The target was Immunity protein 21 from Actinomycetes, or possibly one domain of it.

Target sequence: MTVSWTHVGRLWTNGEPFLAVDAGLREAWRGSSDDQFDQVVDLGWQDTGIAVGTGRAVLVGGDGVVRDDSWIEVLTAQDGSIAVVQASGSRYPDTVADALRFPHTDDQVGEVLRVPSGVLALFSAAVDGAGAHSTPLAPARPGPVPLRHGPPSSLRVDPGLLLPVTATSFQLRVRWYTALDDDACFARWLLTPVRSTHM

Starting minibinder sequence: MSEKERRQFEFVYELYEEYKEQLKKAVKSPEFKGMSPEEKKAYIVNTVIEFKDEAFRELDGLSLEVLVYIKRMEYALKMKFRESVR

The two are predicted to dock like this:
């Protein structure tokens, strides 16, 4: 039985990753106004998250081997899973679909993401999470995967996303640059609901 | 956006492309291939820092937007070569 994915939004990166973080923590991130993005730049290649206020965010997108700048597609499944896909290739919607079907058994196991507010905020790590130096966060909306992977029509940074979630903890798995053929490739960040195991 | 700010964005992009091409050549060289993983990481990180330092040295009167763009490109340059350190 195949998992059915619903596209709920897209984000534009100029090469930087996006934070995926509990919406209640977004005011604590000052990527631009207090230079906290420097902490992201200083992370090791295998680091999957970063401190935000009293909690943590995970990093999604920003695989420069896939593309220098890129759309990042955000999708949800009925079981509450969230997929973030960065893809390249001439058959873009097919590449996104292939990325969603690709096995995850060899993915890098990341940290557990906690979302106690029930809302996940996704925004560029290079900006503030709120206030004058932030981008607006648009509500996630079901729709088709866009046909094009090319740049937006303007240099403006696209809005981030607010995504209601049904789980409060997610296991992150990361699939870095993966070639499908001579033309198509992807990277994928997969958040799968888990029961909290704090103790 | 002002004409000065546009020229600054263009300069940063051109500088990024220069450093990207430098790294593309370097990671294929026998000298780089002979490095340990730790040496490869240091080489890439140091080159990325050189890009950032040159951008800040060559530009004056940066808006917050251009400053952030330099830092985005710094990250992008590092991640472009993620697979080369193995």
């Amino acid at each position: 039985m195949t998992v059915s994915w619903t596209h709920v939004g897209r984000l534009w990166t100029n090469g930087e990753p996006f934070l995926a973080v509990d919406a209640g923590l977004r005011e604590a991130w000052r990527g631009s106004s207090d230079d906290q993005f420097d902490q992201v730049v200083d992370l090791g290649w295998q680091d999957t998250g970063i401190a935000v206020g009293t909690g943590r965010a995970v990093l999604v997108g920003g695989d420069g081997v896939v593309r220098d700048d890129s759309w990042i597609e955000v999708l949800t499944a009925q079981d509450g899973s969230i997929a973030v896909v960065q893809a390249s290739g001439s058959r873009y919607p097919d590449t996104v679909a292939d990325a969603l079907r690709f096995p995850h058994t060899d993915d890098q196991v990341g940290e557990v993401l906690r979302v106690p507010s029930g809302v996940l905020a996704l925004f560029s790590a290079a900006v503030d999470g709120a206030g004058a130096h932030s981008t607006p966060l648009a509500p996630a909306r079901p729709g088709p995967v866009p046909l094009r992977h090319g740049p937006p029509s303007s240099l403006r940074v696209d809005p981030g996303l607010l995504l209601p979630v049904t789980a409060t903890s997610f296991q992150l798995r990361v699939r870095w640059y993966t070639a499908l053929d001579d033309d198509a490739c992807f990277a994928r960040w997969l958040l799968t609901p888990v029961r909290s195991t704090h103790m | 956006m002002s004409e000065k700010e546009r020229r600054q964005f263009e300069f940063v992009y051109e500088l990024y492309e220069e450093y990207k091409e430098q790294l593309k050549k370097a990671v294929k060289s026998p000298e780089f291939k002979g490095m340990s993983p730790e040496e490869k990481k240091a080489y890439i990180v140091n080159t990325v820092i050189e890009f950032k330092d040159e951008a800040f040295r060559e530009l004056d009167g940066l808006s917050l937007e251009v400053l952030v763009y330099i830092k985005r490109m710094e990250y992008a340059l590092k991640m472009k070569f993620r697979e080369s350190v193995r």

All structures and binding effects described here were predicted by computation, and none was measured in the laboratory.

## Design 1: R72W

R72W, on binder helix 4, came out behind the starting design in the prediction. The arginine had formed a salt bridge with target E16 and rested against target A126. Tryptophan still touched both and made hydrogen bonds to target E16 and the backbone of target N14. These bonds apparently did not make up for placing a bulky ring at a largely polar site.

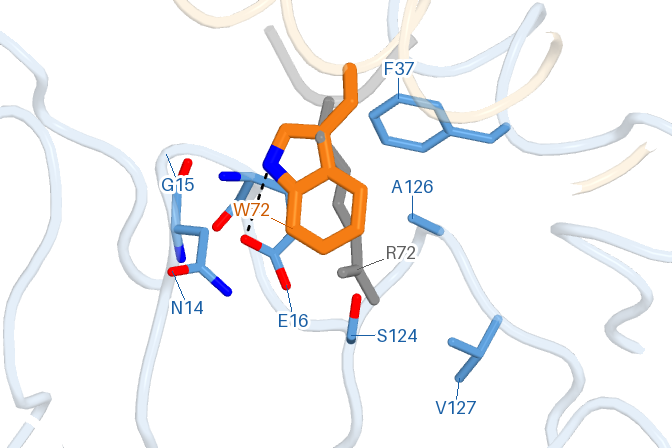
R72W near target N14, E16 and A126, with the old side chain in gray, the new one in orange and target residues in blue. These views use one predicted model apiece and draw its polar contacts as dashes; some don't hold up in repeat predictions, and the text doesn't count them.

## Design 2: Y16R/L64Y/K78Y

Y16R/L64Y/K78Y was far inferior to the start by the score. Binder Y16, on helix 1, had only grazed target D68. On helix 4, L64 had contacted target H133, while K78 had lain against target W45 and hydrogen-bonded to the backbone of target V41 and L43. Losing the lysine's bonds was a plausible cause, but the variant could not be placed reliably on the target, and the three effects could not be separated.

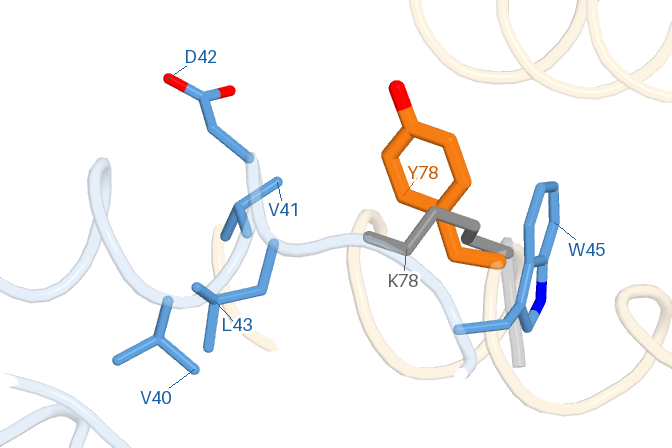
K78Y beside target V41, L43 and W45, with the variant laid onto the earlier design's pose.

## Design 3: R82F

R82F fell far behind the start in the prediction. The arginine, late in binder helix 4, had lain against target W45 and W176. An aromatic ring might seem a natural partner for two tryptophans, yet no dependable binding arrangement emerged, leaving the cause unclear.

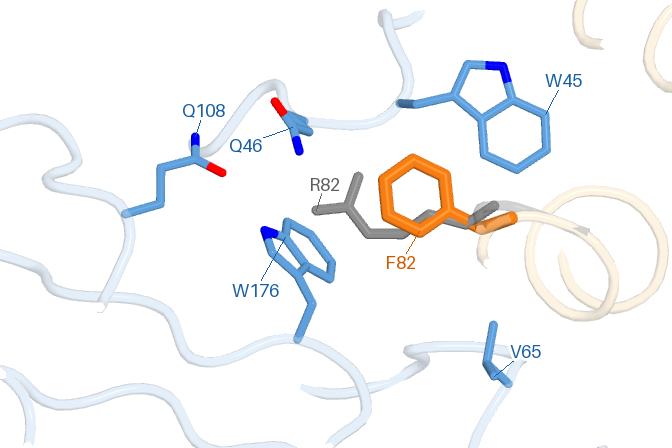
R82F with target W45, V65 and W176.

## Design 4: Y16D/E17H/K71I

By the score, Y16D/E17H/K71I was much inferior to the start. Neither new helix 1 residue held a stable contact with the target. On helix 4, isoleucine touched target F37 and A126 but could not replace the lysine's salt bridges to target D35 and D38. Removing a positive charge from this acidic patch probably hurt, though the design did not isolate that effect.

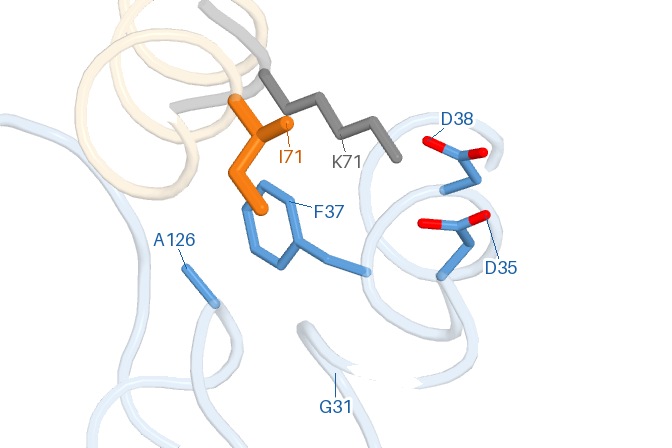
K71I among target D35, F37, D38 and A126.

## Design 5: M73S

The prediction put M73S far behind the start. Methionine had reached from binder helix 4 to target N14, whereas the short serine found no lasting partner. Serine also favors helices less, which may have contributed, since the lost contact alone hardly explained so large a drop.

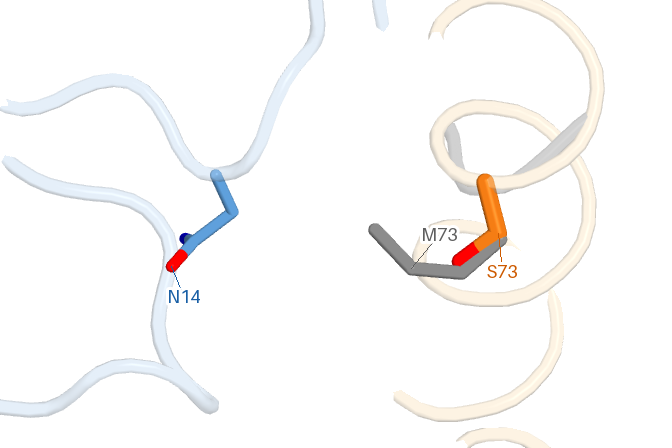
M73S next to target N14.

## Design 6: M1E/E17Q/E74Q

M1E/E17Q/E74Q came out ahead of the start in the prediction and became the current lead. The binder's first residue lost its contact with target L155. Q17, on helix 1, removed a negative charge near target D68, and Q74, on helix 4, kept its predecessor's contact with target V41. Reduced repulsion from an acidic surface was a reasonable inference, but no single substitution could be credited.

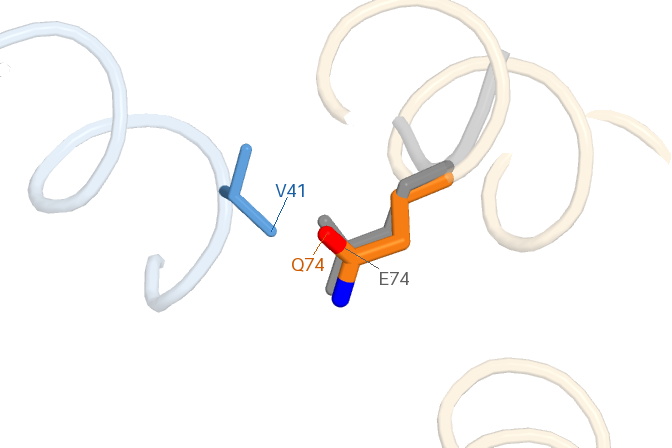
E74Q beside target V41.

## Design 7: Y75W/M79R/E83L

Y75W/M79R/E83L, all on binder helix 4, proved far inferior to the current lead by the score. Y75 had nestled against target E16, P17, V40 and V41. Tryptophan lost the last of these while adding hydrogen bonds to the backbone of target G15 and G62. R79 only brushed target W45 and W176, where methionine had packed, and L83 kept target Y177 but lost target V65. Poorer nonpolar packing may have outweighed the new bonds.

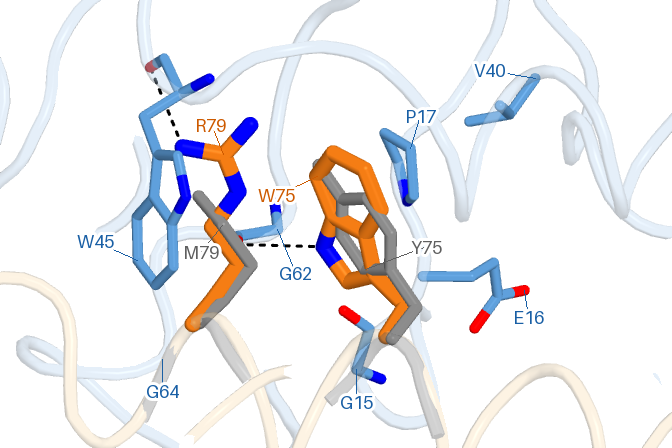
Y75W and M79R with target G15, E16, P17, V40, W45 and G62.

## Design 8: V68W/A76S/R82V

V68W/A76S/R82V finished far behind the current lead in the prediction. Along binder helix 4, V68 had contacted target S32 and A126, and A76 had sat against target G15. R82 had touched target W45 and W176 and hydrogen-bonded to the former's backbone. The large tryptophan might have crowded the interface, but without a trustworthy model of the complex, no cause could be assigned.

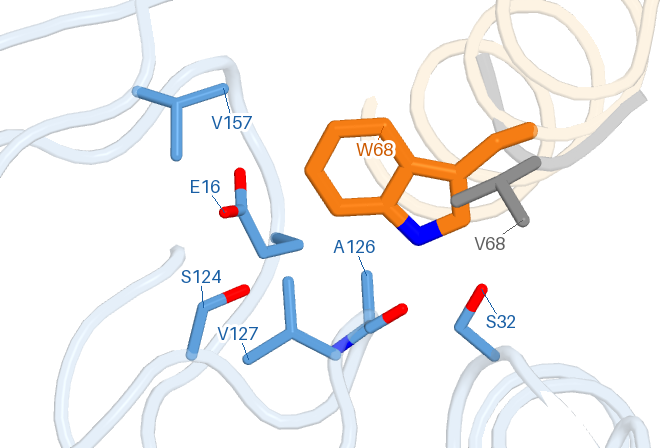
V68W near target S32, A126, V127 and V157.

## Design 9: Y16P/V45S/Q74E

Against the current lead, Y16P/V45S/Q74E was greatly inferior by the score. Proline made no stable target contact and could have distorted binder helix 1. On helix 3, serine gave up most of valine's packing against target W45. E74 still touched target V41 but put a negative charge near target D38. Any of the three could have contributed.

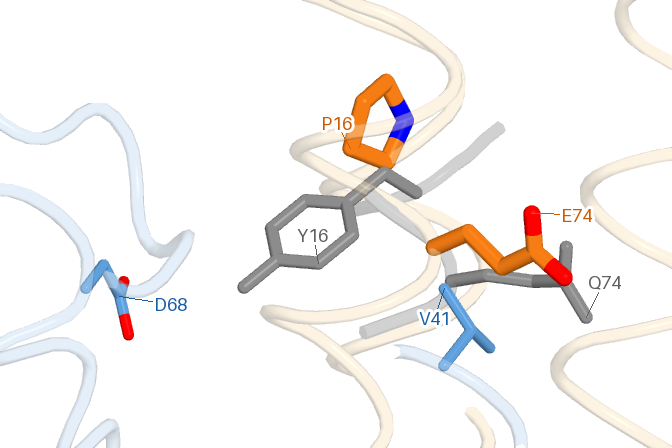
Q74E and Y16P with target V41 and D68.

## Design 10: K71M

K71M came out far behind the current lead in the prediction. Methionine touched target F37 and A126, but the lysine's salt bridges to target D35 and D38 vanished, and a new bridge from binder K52 to target D38 did not compensate. Because methionine resembles lysine in length and flexibility, the result suggested that the charged amino group was what mattered here.

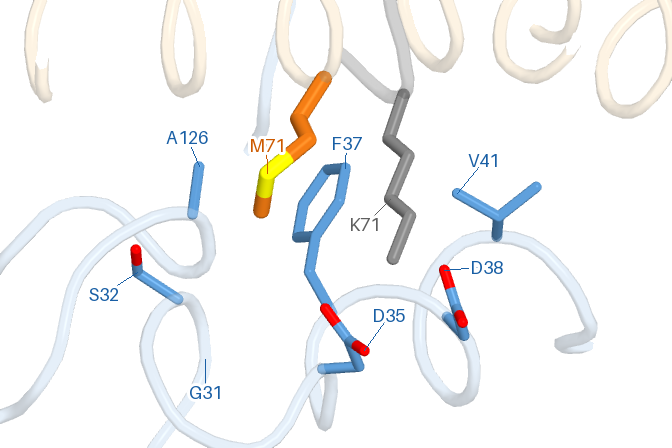
K71M among target D35, F37, D38 and A126.

## Design 11: R72Q

R72Q was superior by the score and was carried into the current lead. Glutamine exchanged the salt bridge with target E16 for a hydrogen bond and kept a hydrogen bond to target N14. Elsewhere, binder K41 bonded to the backbone of target D42 and binder K52 paired with target D38, while binder K20 lost its bridge to target D68. A compact polar side chain seemed to fit this site better than arginine or tryptophan, even without a charge.

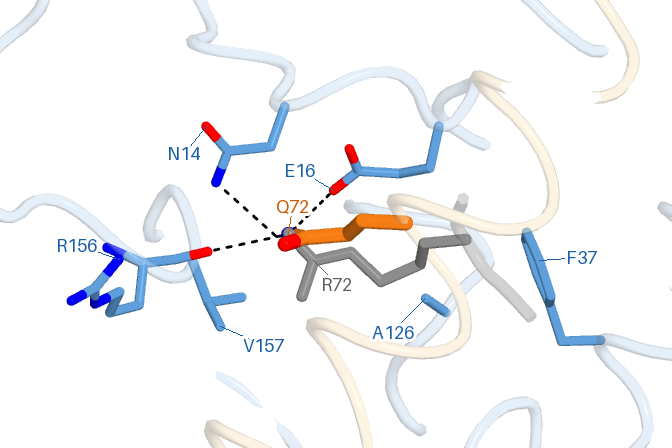
R72Q with target N14, E16, A126 and R156.

## Design 12: V48A

V48A, on binder helix 3, moved ahead in the prediction, and the variant became the current lead. Both valine and alanine only skimmed target V41. Nearby, however, binder K41 gained a salt bridge to target D42, and binder V45 settled against target V41 and D42, although some helix 4 packing was lost. The benefit was probably indirect, with the smaller residue letting helix 3 sit closer to the target.

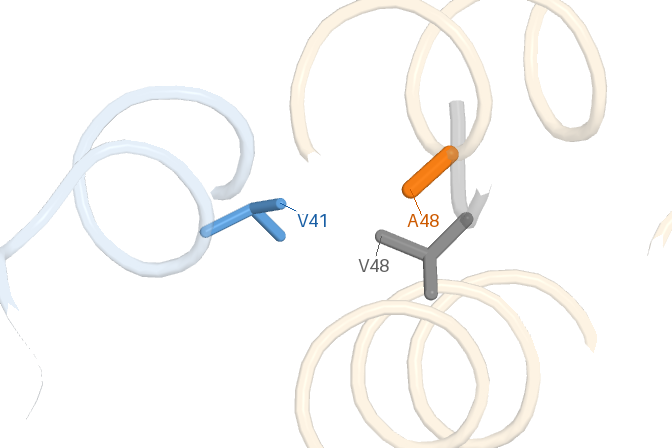
V48A opposite target V41.

## Design 13: Y75R

Y75R was far inferior to the current lead by the score. The tyrosine had fitted against target E16, P17, F37 and V40, and with arginine the binder had no reliable placement. This largely nonpolar patch presumably suited an aromatic ring better than a flexible, charged side chain.

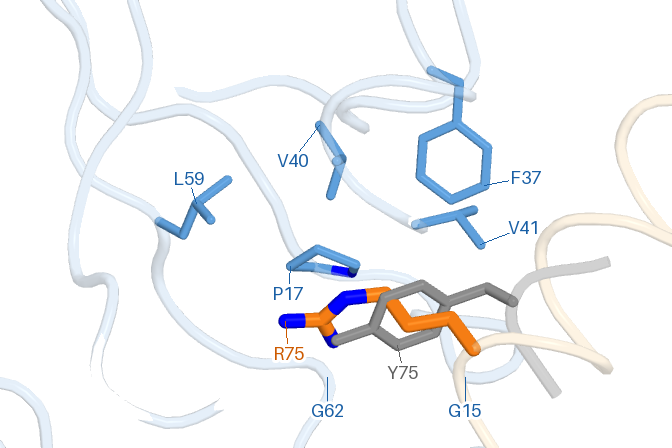
Y75R near target P17, F37, V40 and V41.

## Design 14: R82I

R82I came out about level with the current lead in the prediction and was not kept. Isoleucine stayed against target W45 but lost arginine's contact with target V65 and its hydrogen bond to the backbone of target G64. Charge therefore seemed dispensable here. The contrast with R82F might have reflected side-chain shape or the substitutions adopted since.

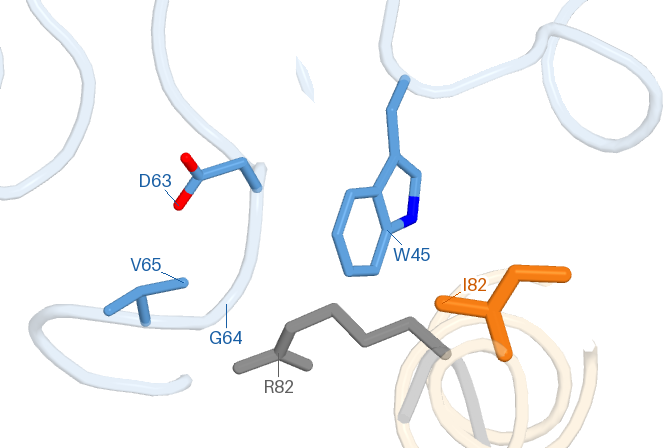
R82I beside target W45, G64 and V65.

## Design 15: E65Q

With E65Q, the design dropped far behind the current lead in the prediction. The glutamate, early in binder helix 4, had rested against target R156, which glutamine scarcely reached. Binder K41 also lost its salt bridge to target D42, and binder V45 its packing against target V41 and D42. Although E65 had formed no salt bridge in the model, its attraction to the target arginine may have helped position the binder.

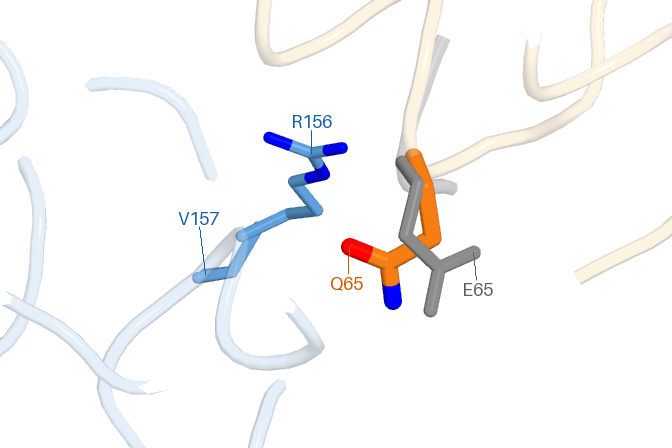
E65Q next to target R156 and V157.

## Design 16: Q72R

The reversion Q72R was much inferior to the current lead by the score. Arginine regained its salt bridge with target E16 but lost glutamine's hydrogen bond to the backbone of target R156. The binder shifted, its K71 pairing with target D35 and D38 while its K41 lost both bonds to target D42. The longer side chain apparently imposed a poorer overall fit, despite the added salt bridges.

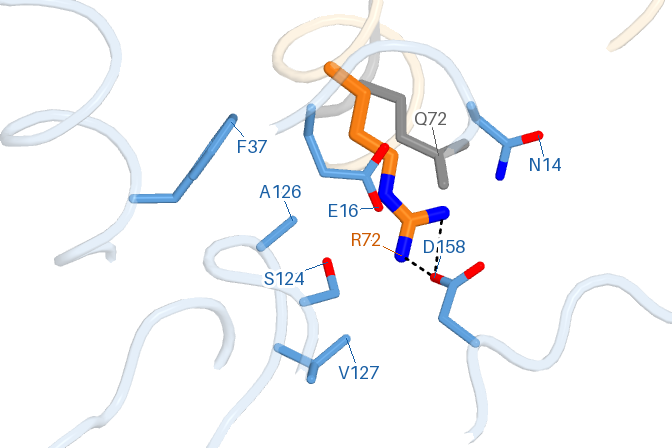
Q72R with target N14, E16 and A126.

## Design 17: Q17E

Q17E was roughly equal to the current lead by the score, and Q17 was retained. Neither side chain made a persistent target contact from helix 1. This hinted that the gain in design 6 had come from M1E or E74Q, although the binder had changed in the meantime.

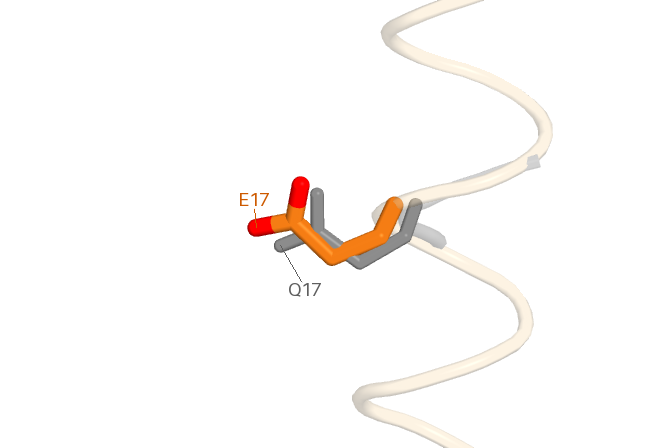
Q17E, with no target residue close enough to be drawn.

## Design 18: F9D/K52Y/Y75H

F9D/K52Y/Y75H came out far behind the current lead in the prediction. On binder helix 1, aspartate lost phenylalanine's packing against target R156. On helix 3, tyrosine abolished the lysine's salt bridges to target D35 and D38. On helix 4, histidine kept target E16, P17 and F37 but no longer reached target V40. The binder also shifted, and with contacts lost from three helices, no one substitution could be blamed.

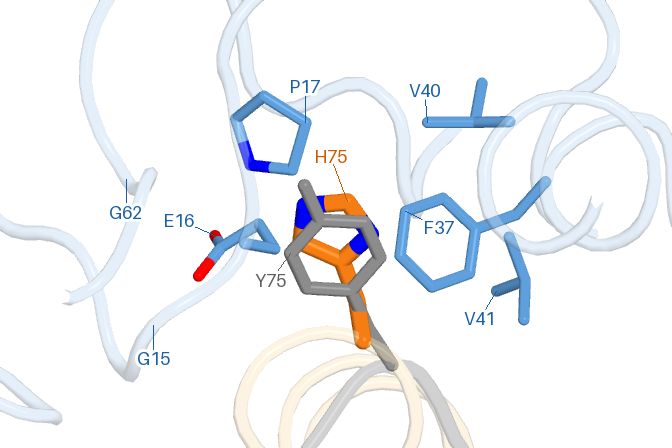
Y75H among target E16, P17, F37 and V40.

## Final design

The best variant was design 12, carrying M1E/E17Q/V48A/R72Q/E74Q. It came out far ahead of the start in the prediction, with a confidently modelled interface.

Final sequence: ESEKERRQFEFVYELYQEYKEQLKKAVKSPEFKGMSPEEKKAYIVNTAIEFKDEAFRELDGLSLEVLVYIKQMQYALKMKFRESVR

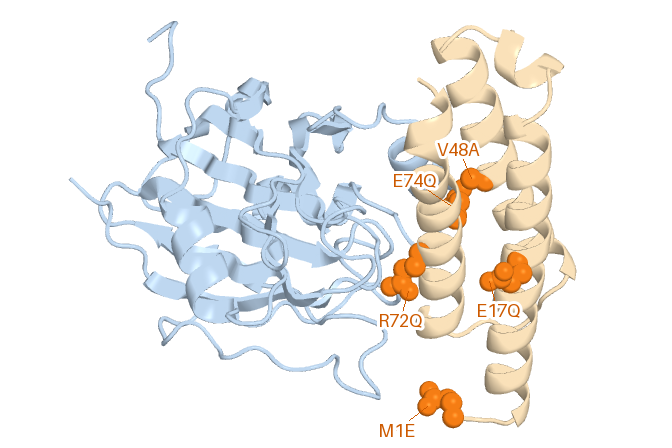
The final complex, with the target in pale blue, the binder in pale orange and side chains that differ from the start as orange spheres.

## What the target wants from a binder

The predictions favored an interface carried by binder helix 4. Single substitutions supported acidic E65 beside target R156, compact polar Q72 at target N14 and E16, and aromatic Y75 against target P17, F37 and V40. They also supported lysine at position 71, which in the final model hydrogen-bonded to the backbone of target G31, S32 and D34. Methionine was preferred to serine at 73, for unclear reasons, while position 82 accepted arginine or isoleucine against target W45.

Other binder positions were changed only in combination, so their preferences were less certain. The best model placed nonpolar L64, V68 and M79 against target H133, A126 and W45, respectively, with K78 bonding to the target backbone and neutral Q74 to target D38. Helix 1 set F9 against target R156. Helix 3 brought V45 to target V41 and K52 to target D35 and D38, alongside the unvaried K41 at target D42, apparently helped by a small alanine at 48.

The predictions disfavored bulky residues at binder position 72, nonpolar replacements for K71, arginine at 75, phenylalanine at 82 and neutralizing E65. They broadly favored matching charge locally, with positive or neutral groups facing the target's acidic helix, but an added salt bridge or hydrogen bond did not by itself improve predicted binding.